User: An asparagine stands among the largely hydrophobic side chains on the strands of this target, an archaeal TATA-box-binding protein. What does a 64-residue minibinder need to suit that surface?

The target sequence: MSKPTYKIVNIVASVRFGIEKIIDLNNIAMKNKNTEYNPDTFPGLIYRIQNPKSTILVFSTGKLVLTGLKKEKDVVPITDKVLKVIKKYGAKVTSEPEIKIQNIVASGDLNLRLNLDLMSISLERALYEPEVFPGLIYRMQTPKVVFLIFASGKIVCVGAKSETDVQQAVKQLLKEIEELGFSSD

The starting binder: MSKFEILVEAAASVLREKGELTQEEYDEFIKFLINGEEGFSEKQLKKIKKKAKKLIKKFSKKFQ

Structure prediction before any mutation:
Amino acid sequence: MSKPTYKIVNIVASVRFGIEKIIDLNNIAMKNKNTEYNPDTFPGLIYRIQNPKSTILVFSTGKLVLTGLKKEKDVVPITDKVLKVIKKYGAKVTSEPEIKIQNIVASGDLNLRLNLDLMSISLERALYEPEVFPGLIYRMQTPKVVFLIFASGKIVCVGAKSETDVQQAVKQLLKEIEELGFSSD
Amino acid sequence: MSKFEILVEAAASVLREKGELTQEEYDEFIKFLINGEEGFSEKQLKKIKKKAKKLIKKFSKKFQ
């Protein structure tokens, strides 16, 4: 019997910081090759970083959105890197950044075949419409996450706020499956 | 988050990790998820929603 596995595939974080004036996104874009700024199509500047591979959205109001990271420990260093660019080319920064993890996505495998029809009638806050989407959507309350659950035992966890929440959510899901007999193995 | 947004975020994240989505395609979905319908024309929204439905279908086939 293989144990359940999962890995973090995406972390989205937001950052707010104080600025003296609206950030000059045009100047940042002109001075940095790894940026894209087309305000007619999207109001933020796109800053792509390779190590670790990530995309940062920079808004002129003093907000960042970091995406594509896979480790919480990378959030602060990437924030600092982007703030240095903003300070150099864009605006005077007047406060320390406030960082919030908005969403963590994990992909995993419970290594069990699952009876989704039984799960859909037994679990609260479960939706299973196989003609529309072949997975069951389960809104777990504690921790507060959403699971996509497939008959193969494959799962995706969305909406976690920490790596610890992912671990707790997967453990709780497996416990519910075992206690309520959802496994068809 | 709406069901559609949950599915788009899950699919984009997983397929990017697997190397089955270009960075540019991933960024397009992330812009949509963060900004919603604001900042997009009706034509752009129809195009991105069509791409998102194809993305979700590709993702679900790999997890069935």

Reply: The binder lays three helices across the surface, with its first two meeting that asparagine, the target's N10. All structures and binding effects here are computed, not measured. Each variant is compared with the running best, initially the starting binder.

User: Is the binder with K31V predicted to be weaker or stronger?

Reply: Weaker, so K31 stays. On helix 2, the lysine lies against the target's F42 and I46. Valine keeps F42 and meets L57 but loses I46, while the binder's I34 slips off L57. Lysine's long hydrocarbon stem may fill this patch better than a short, branched side chain.

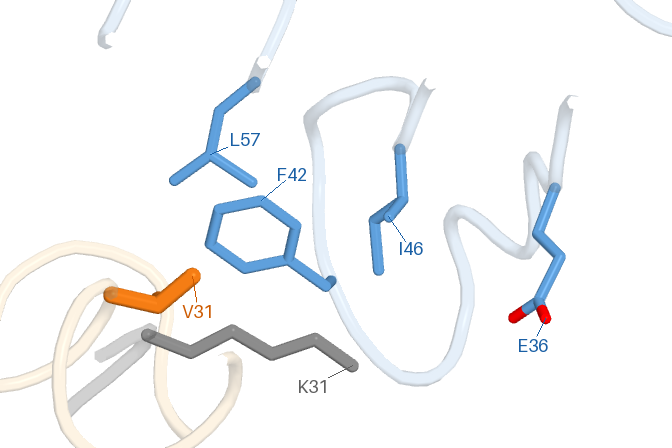
K31V near the target's F42, I46 and L57, with the old side chain gray, the new one orange and target residues blue. The close-ups each come from a single predicted structure, whose polar contacts are dashed; some don't hold up in repeat predictions, and the text doesn't count them.

User: Does F59I reduce the binder's hold on the target?

Reply: No, the predicted hold is about the same, and the swap is not kept. The helix 3 phenylalanine touches the target's F133, L148, F150 and V156, whereas isoleucine only grazes V156. The contacts don't explain why losing so much costs so little.

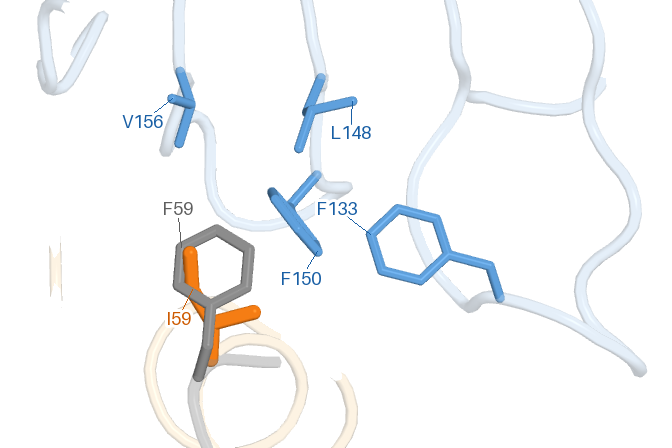
F59I with the target's F133, L148, F150 and V156.

User: Is D27N likely to harm binding?

Reply: No, it is predicted to be neutral, so D27 remains. This helix 2 aspartate forms a salt bridge with the target's R48 and a hydrogen bond to T55. Uncharged asparagine loses both and just brushes I46 and T55, suggesting that the charge is dispensable.

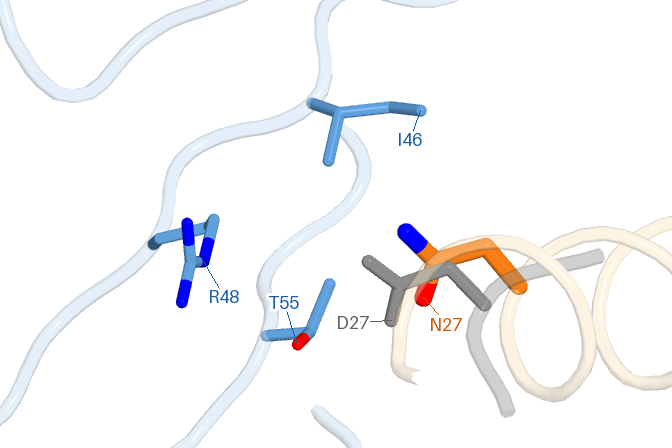
D27N beside the target's I46, R48 and T55.

User: Does the L7Y variant outperform the running best?

Reply: No, they are predicted to perform alike, and L7 stays. From helix 1, leucine rests on the target's F133 and L148. Tyrosine keeps these and reaches I137, so the patch seems to accept a ring without rewarding it.

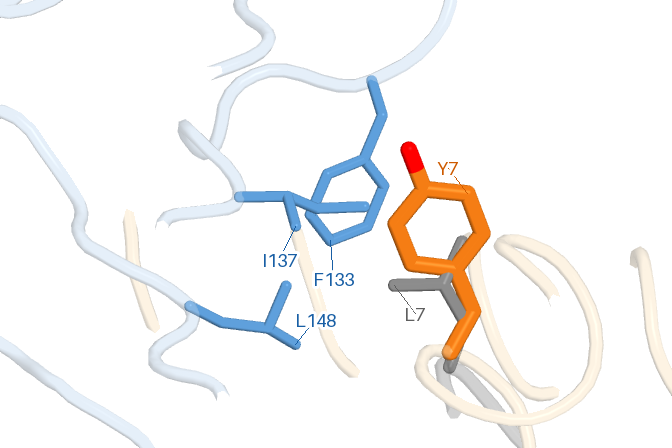
L7Y with the target's F133, I137 and L148.

User: Up, down or flat: how does V14M affect binding?

Reply: Down, by prediction, so it is dropped. The helix 1 valine sits against the target's V156, and methionine extends to V9 and S107 too. However, the binder's I56 and S60 leave the target's F133, and its F63 loses a backbone hydrogen bond to S152. The longer side chain may nudge helix 3 out of place.

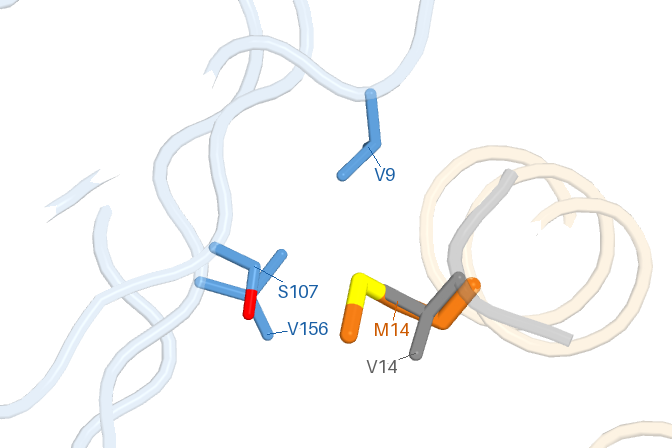
V14M among the target's V9, S107 and V156.

User: Weaker or stronger: the binder with Y26F?

Reply: Stronger in the predictions, making this the running best. The helix 2 tyrosine hydrogen-bonds to the target's N10. Without the hydroxyl, the ring lies against N10 and G68. Glycine leaves room for a flat ring, and that fit may be worth more than the bond.

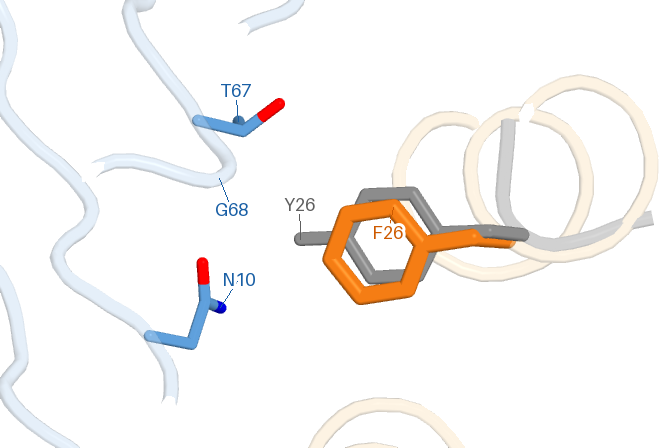
Y26F near the target's N10, T67 and G68.

User: Does N35F loosen the hold?

Reply: No, the computed hold hardly changes, so N35 stays. On helix 2, asparagine touches the target's F42, and phenylalanine adds the target's L57 and F59. Meanwhile, the binder's I34 loses the target's V65 and its S13 loses a hydrogen bond to N10, perhaps cancelling the gain.

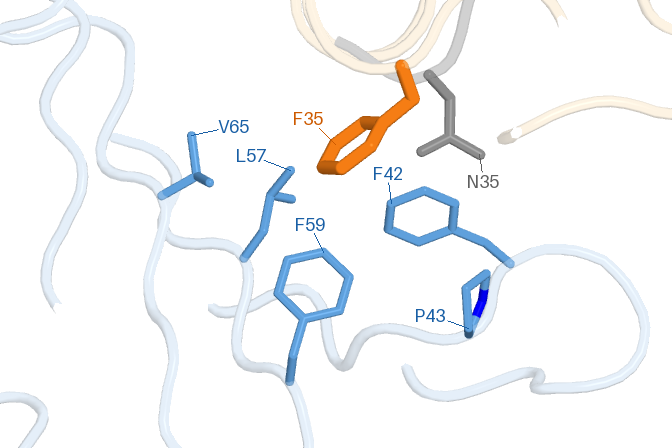
N35F with the target's F42, L57 and F59.

User: Is Q23L likely to be harmful?

Reply: Yes, it is predicted to be very harmful and is discarded. The helix 2 glutamine leans on the target's K53 and hydrogen-bonds to T55. Leucine cannot make that bond, which may matter, but the variant has no reliable modelled placement, so its contacts cannot confirm the cause.

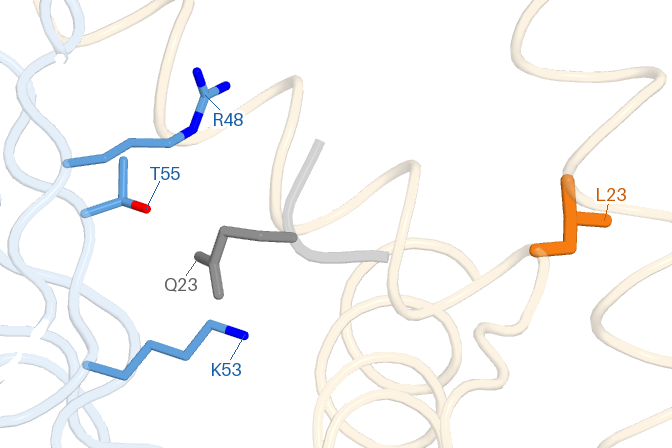
Q23L, laid onto the earlier design's pose, near the target's R48, K53 and T55.

User: Does D27G outperform the running best?

Reply: No, it is predicted to underperform by a wide margin, so D27 stays. Glycine gives up the links to the target's R48 and T55 and makes no lasting contact, while the binder's Q23 picks up R48, Q50 and the S54 backbone. Since asparagine is tolerated, the lost charge is an unlikely explanation by itself. Having no side chain may leave a gap or destabilize helix 2.

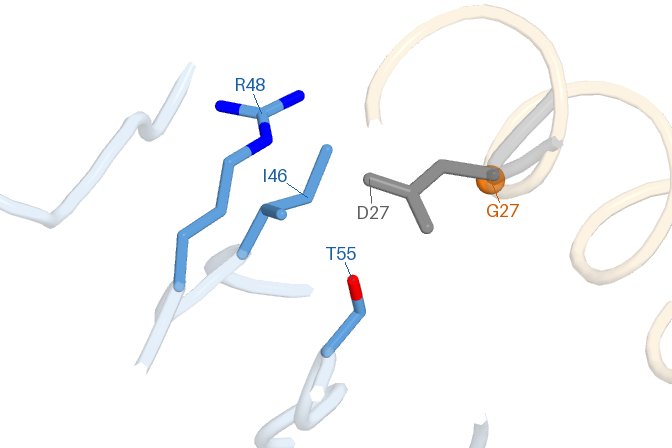
D27G beside the target's I46, R48 and T55.

User: Up, down or flat for E9L?

Reply: Flat, as computed, and E9 is retained. The helix 1 glutamate hydrogen-bonds to the target's N103 and rests against V105. Leucine touches both, so nonpolar contact apparently can stand in for the bond.

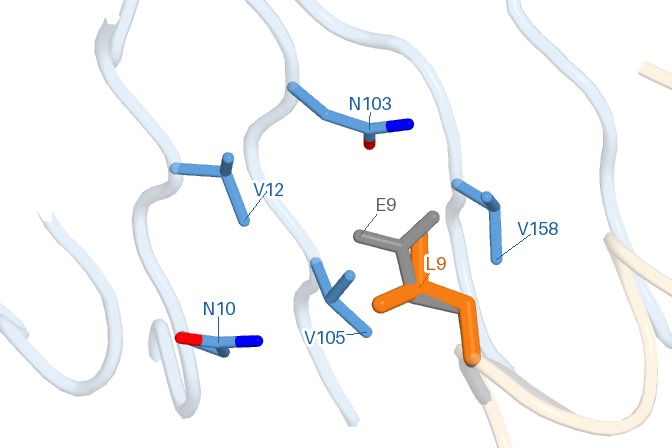
E9L near the target's N10, N103 and V105.

User: Is the binder with I30Q weaker or stronger?

Reply: Stronger, by prediction, and it becomes the running best, with F26 carried along. Isoleucine on helix 2 touches the target's T67. Glutamine keeps that contact and hydrogen-bonds to N10, as the binder's E9 now does too. An amide plausibly suits these polar neighbours, though its bond does not persist in later models.

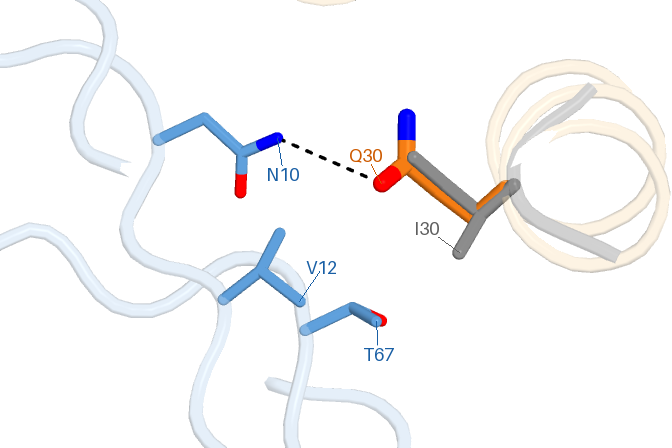
I30Q with the target's N10, V12 and T67.

User: Does F63M reduce the hold?

Reply: No, the predicted hold becomes firmer, and M63 joins the running best. At the end of helix 3, phenylalanine touches the target's F150, K154 and V156. Methionine loses V156 but keeps the others, along with the backbone hydrogen bond to S152. Its flexibility may ease the fit, though the contacts alone don't account for the gain.

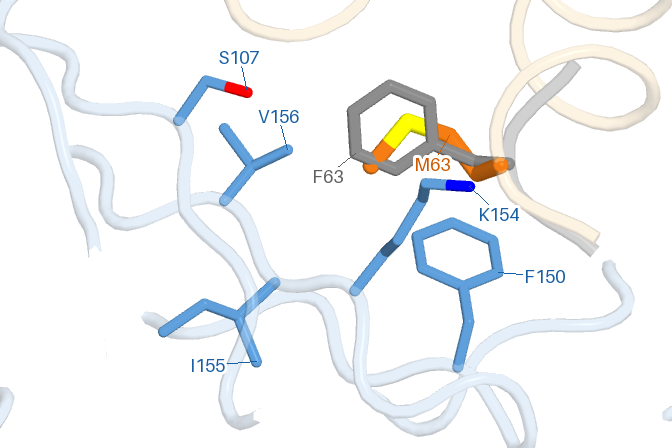
F63M near the target's F150, K154 and V156.

User: Is K3I likely to hurt binding?

Reply: No, it is expected to be neutral, and K3 stays. Early in helix 1, lysine lies along the target's L127 and I137 and forms a salt bridge with E129. Isoleucine only skims L127, I137 and R139. The bridge seems to add little, perhaps because water competes for it at this edge.

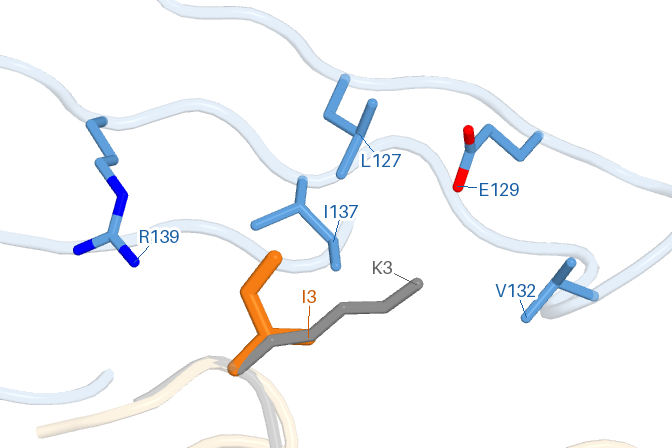
K3I with the target's L127, E129, I137 and R139.

User: Does Q30Y outperform the running best?

Reply: No, their predicted binding is similar, so Q30 remains. Here glutamine touches the target's T67, while tyrosine adds V12 and a hydrogen bond to N10. Both can form hydrogen bonds, unlike the original isoleucine, which hints that polarity matters more than size here.

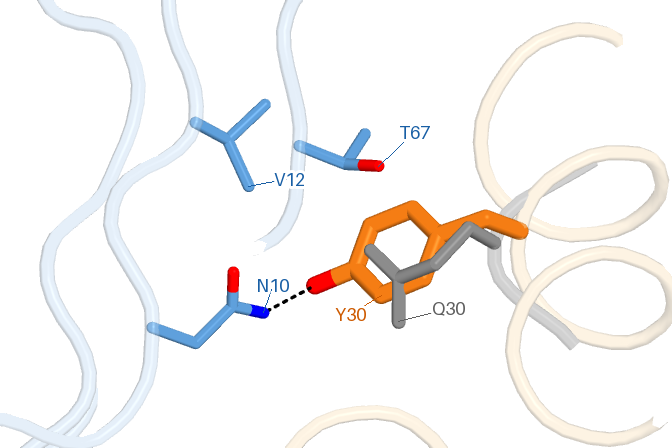
Q30Y beside the target's N10, V12 and T67.

User: Up, down or flat: what does the binder's A10I do?

Reply: Sharply down in the predictions, so A10 stays. This helix 1 alanine sits against the target's V156. Isoleucine also reaches L148 and V158, but the binder's K3 loses the target's L127, and its I6 loses V146 and V158. The added bulk probably props the start of the helix away from the surface.

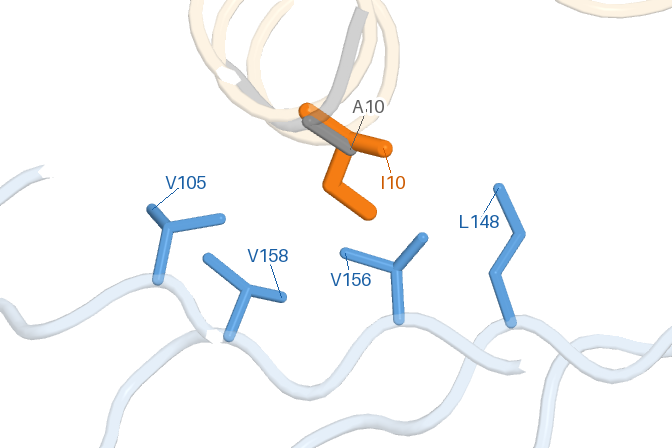
A10I among the target's V105, L148, V156 and V158.

User: Weaker or stronger: the binder with I34V?

Reply: Neither, as predicted, and I34 stays. The helix 2 isoleucine rests on the target's L57 and V65. Valine keeps both and touches the target's F59, so either branched hydrophobic side chain seems to serve.

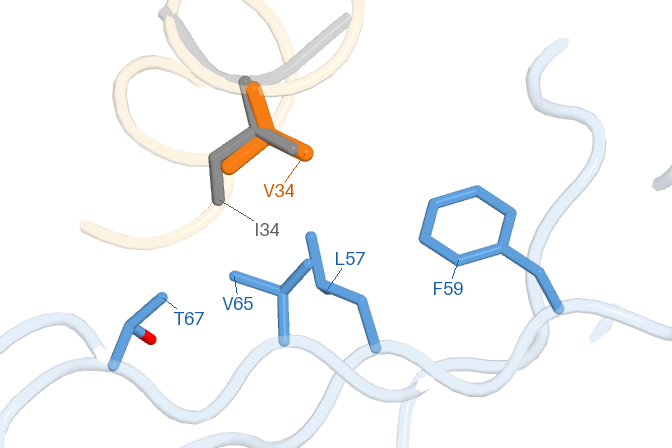
I34V with the target's L57, F59 and V65.

User: Which design is best overall?

Reply: The one carrying Y26F, I30Q and F63M. It is predicted to bind far better than the start, with a confidently modelled interface.

Its sequence: MSKFEILVEAAASVLREKGELTQEEFDEFQKFLINGEEGFSEKQLKKIKKKAKKLIKKFSKKMQ

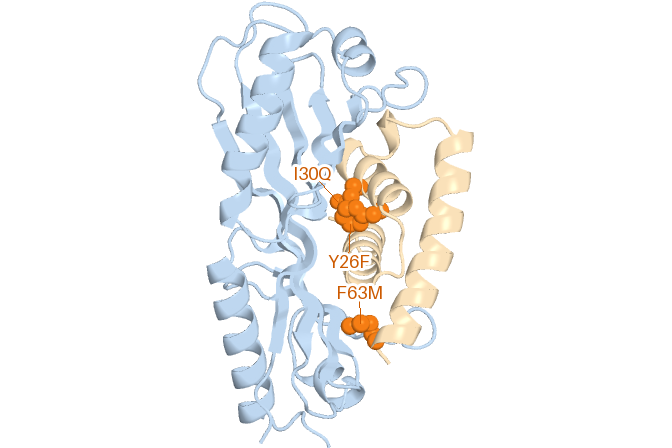
The final complex, with the target pale blue, the binder pale orange and the side chains that differ from the start as orange spheres.

User: So what does this target want from a binder?

Reply: Around the target's N10, T67 and G68, the predictions favor phenylalanine at binder position 26 and a hydrogen-bonding side chain, glutamine or tyrosine, at 30. Near the target's T55, they favor keeping Q23, with aspartate or asparagine at 27. Lysine's long stem suits 31, and isoleucine or valine suits 34.

On the hydrophobic stretch around the target's V156 and F150, they favor small side chains at binder positions 10 and 14 and methionine at 63. Positions 3, 7, 9, 35 and 59 each tolerate the alternative tried.

The predictions argue most strongly against isoleucine at 10, leucine at 23 and glycine at 27, and also against methionine at 14 and valine at 31. Extra contacts are not favored for their own sake, especially when they come at the expense of neighbouring ones.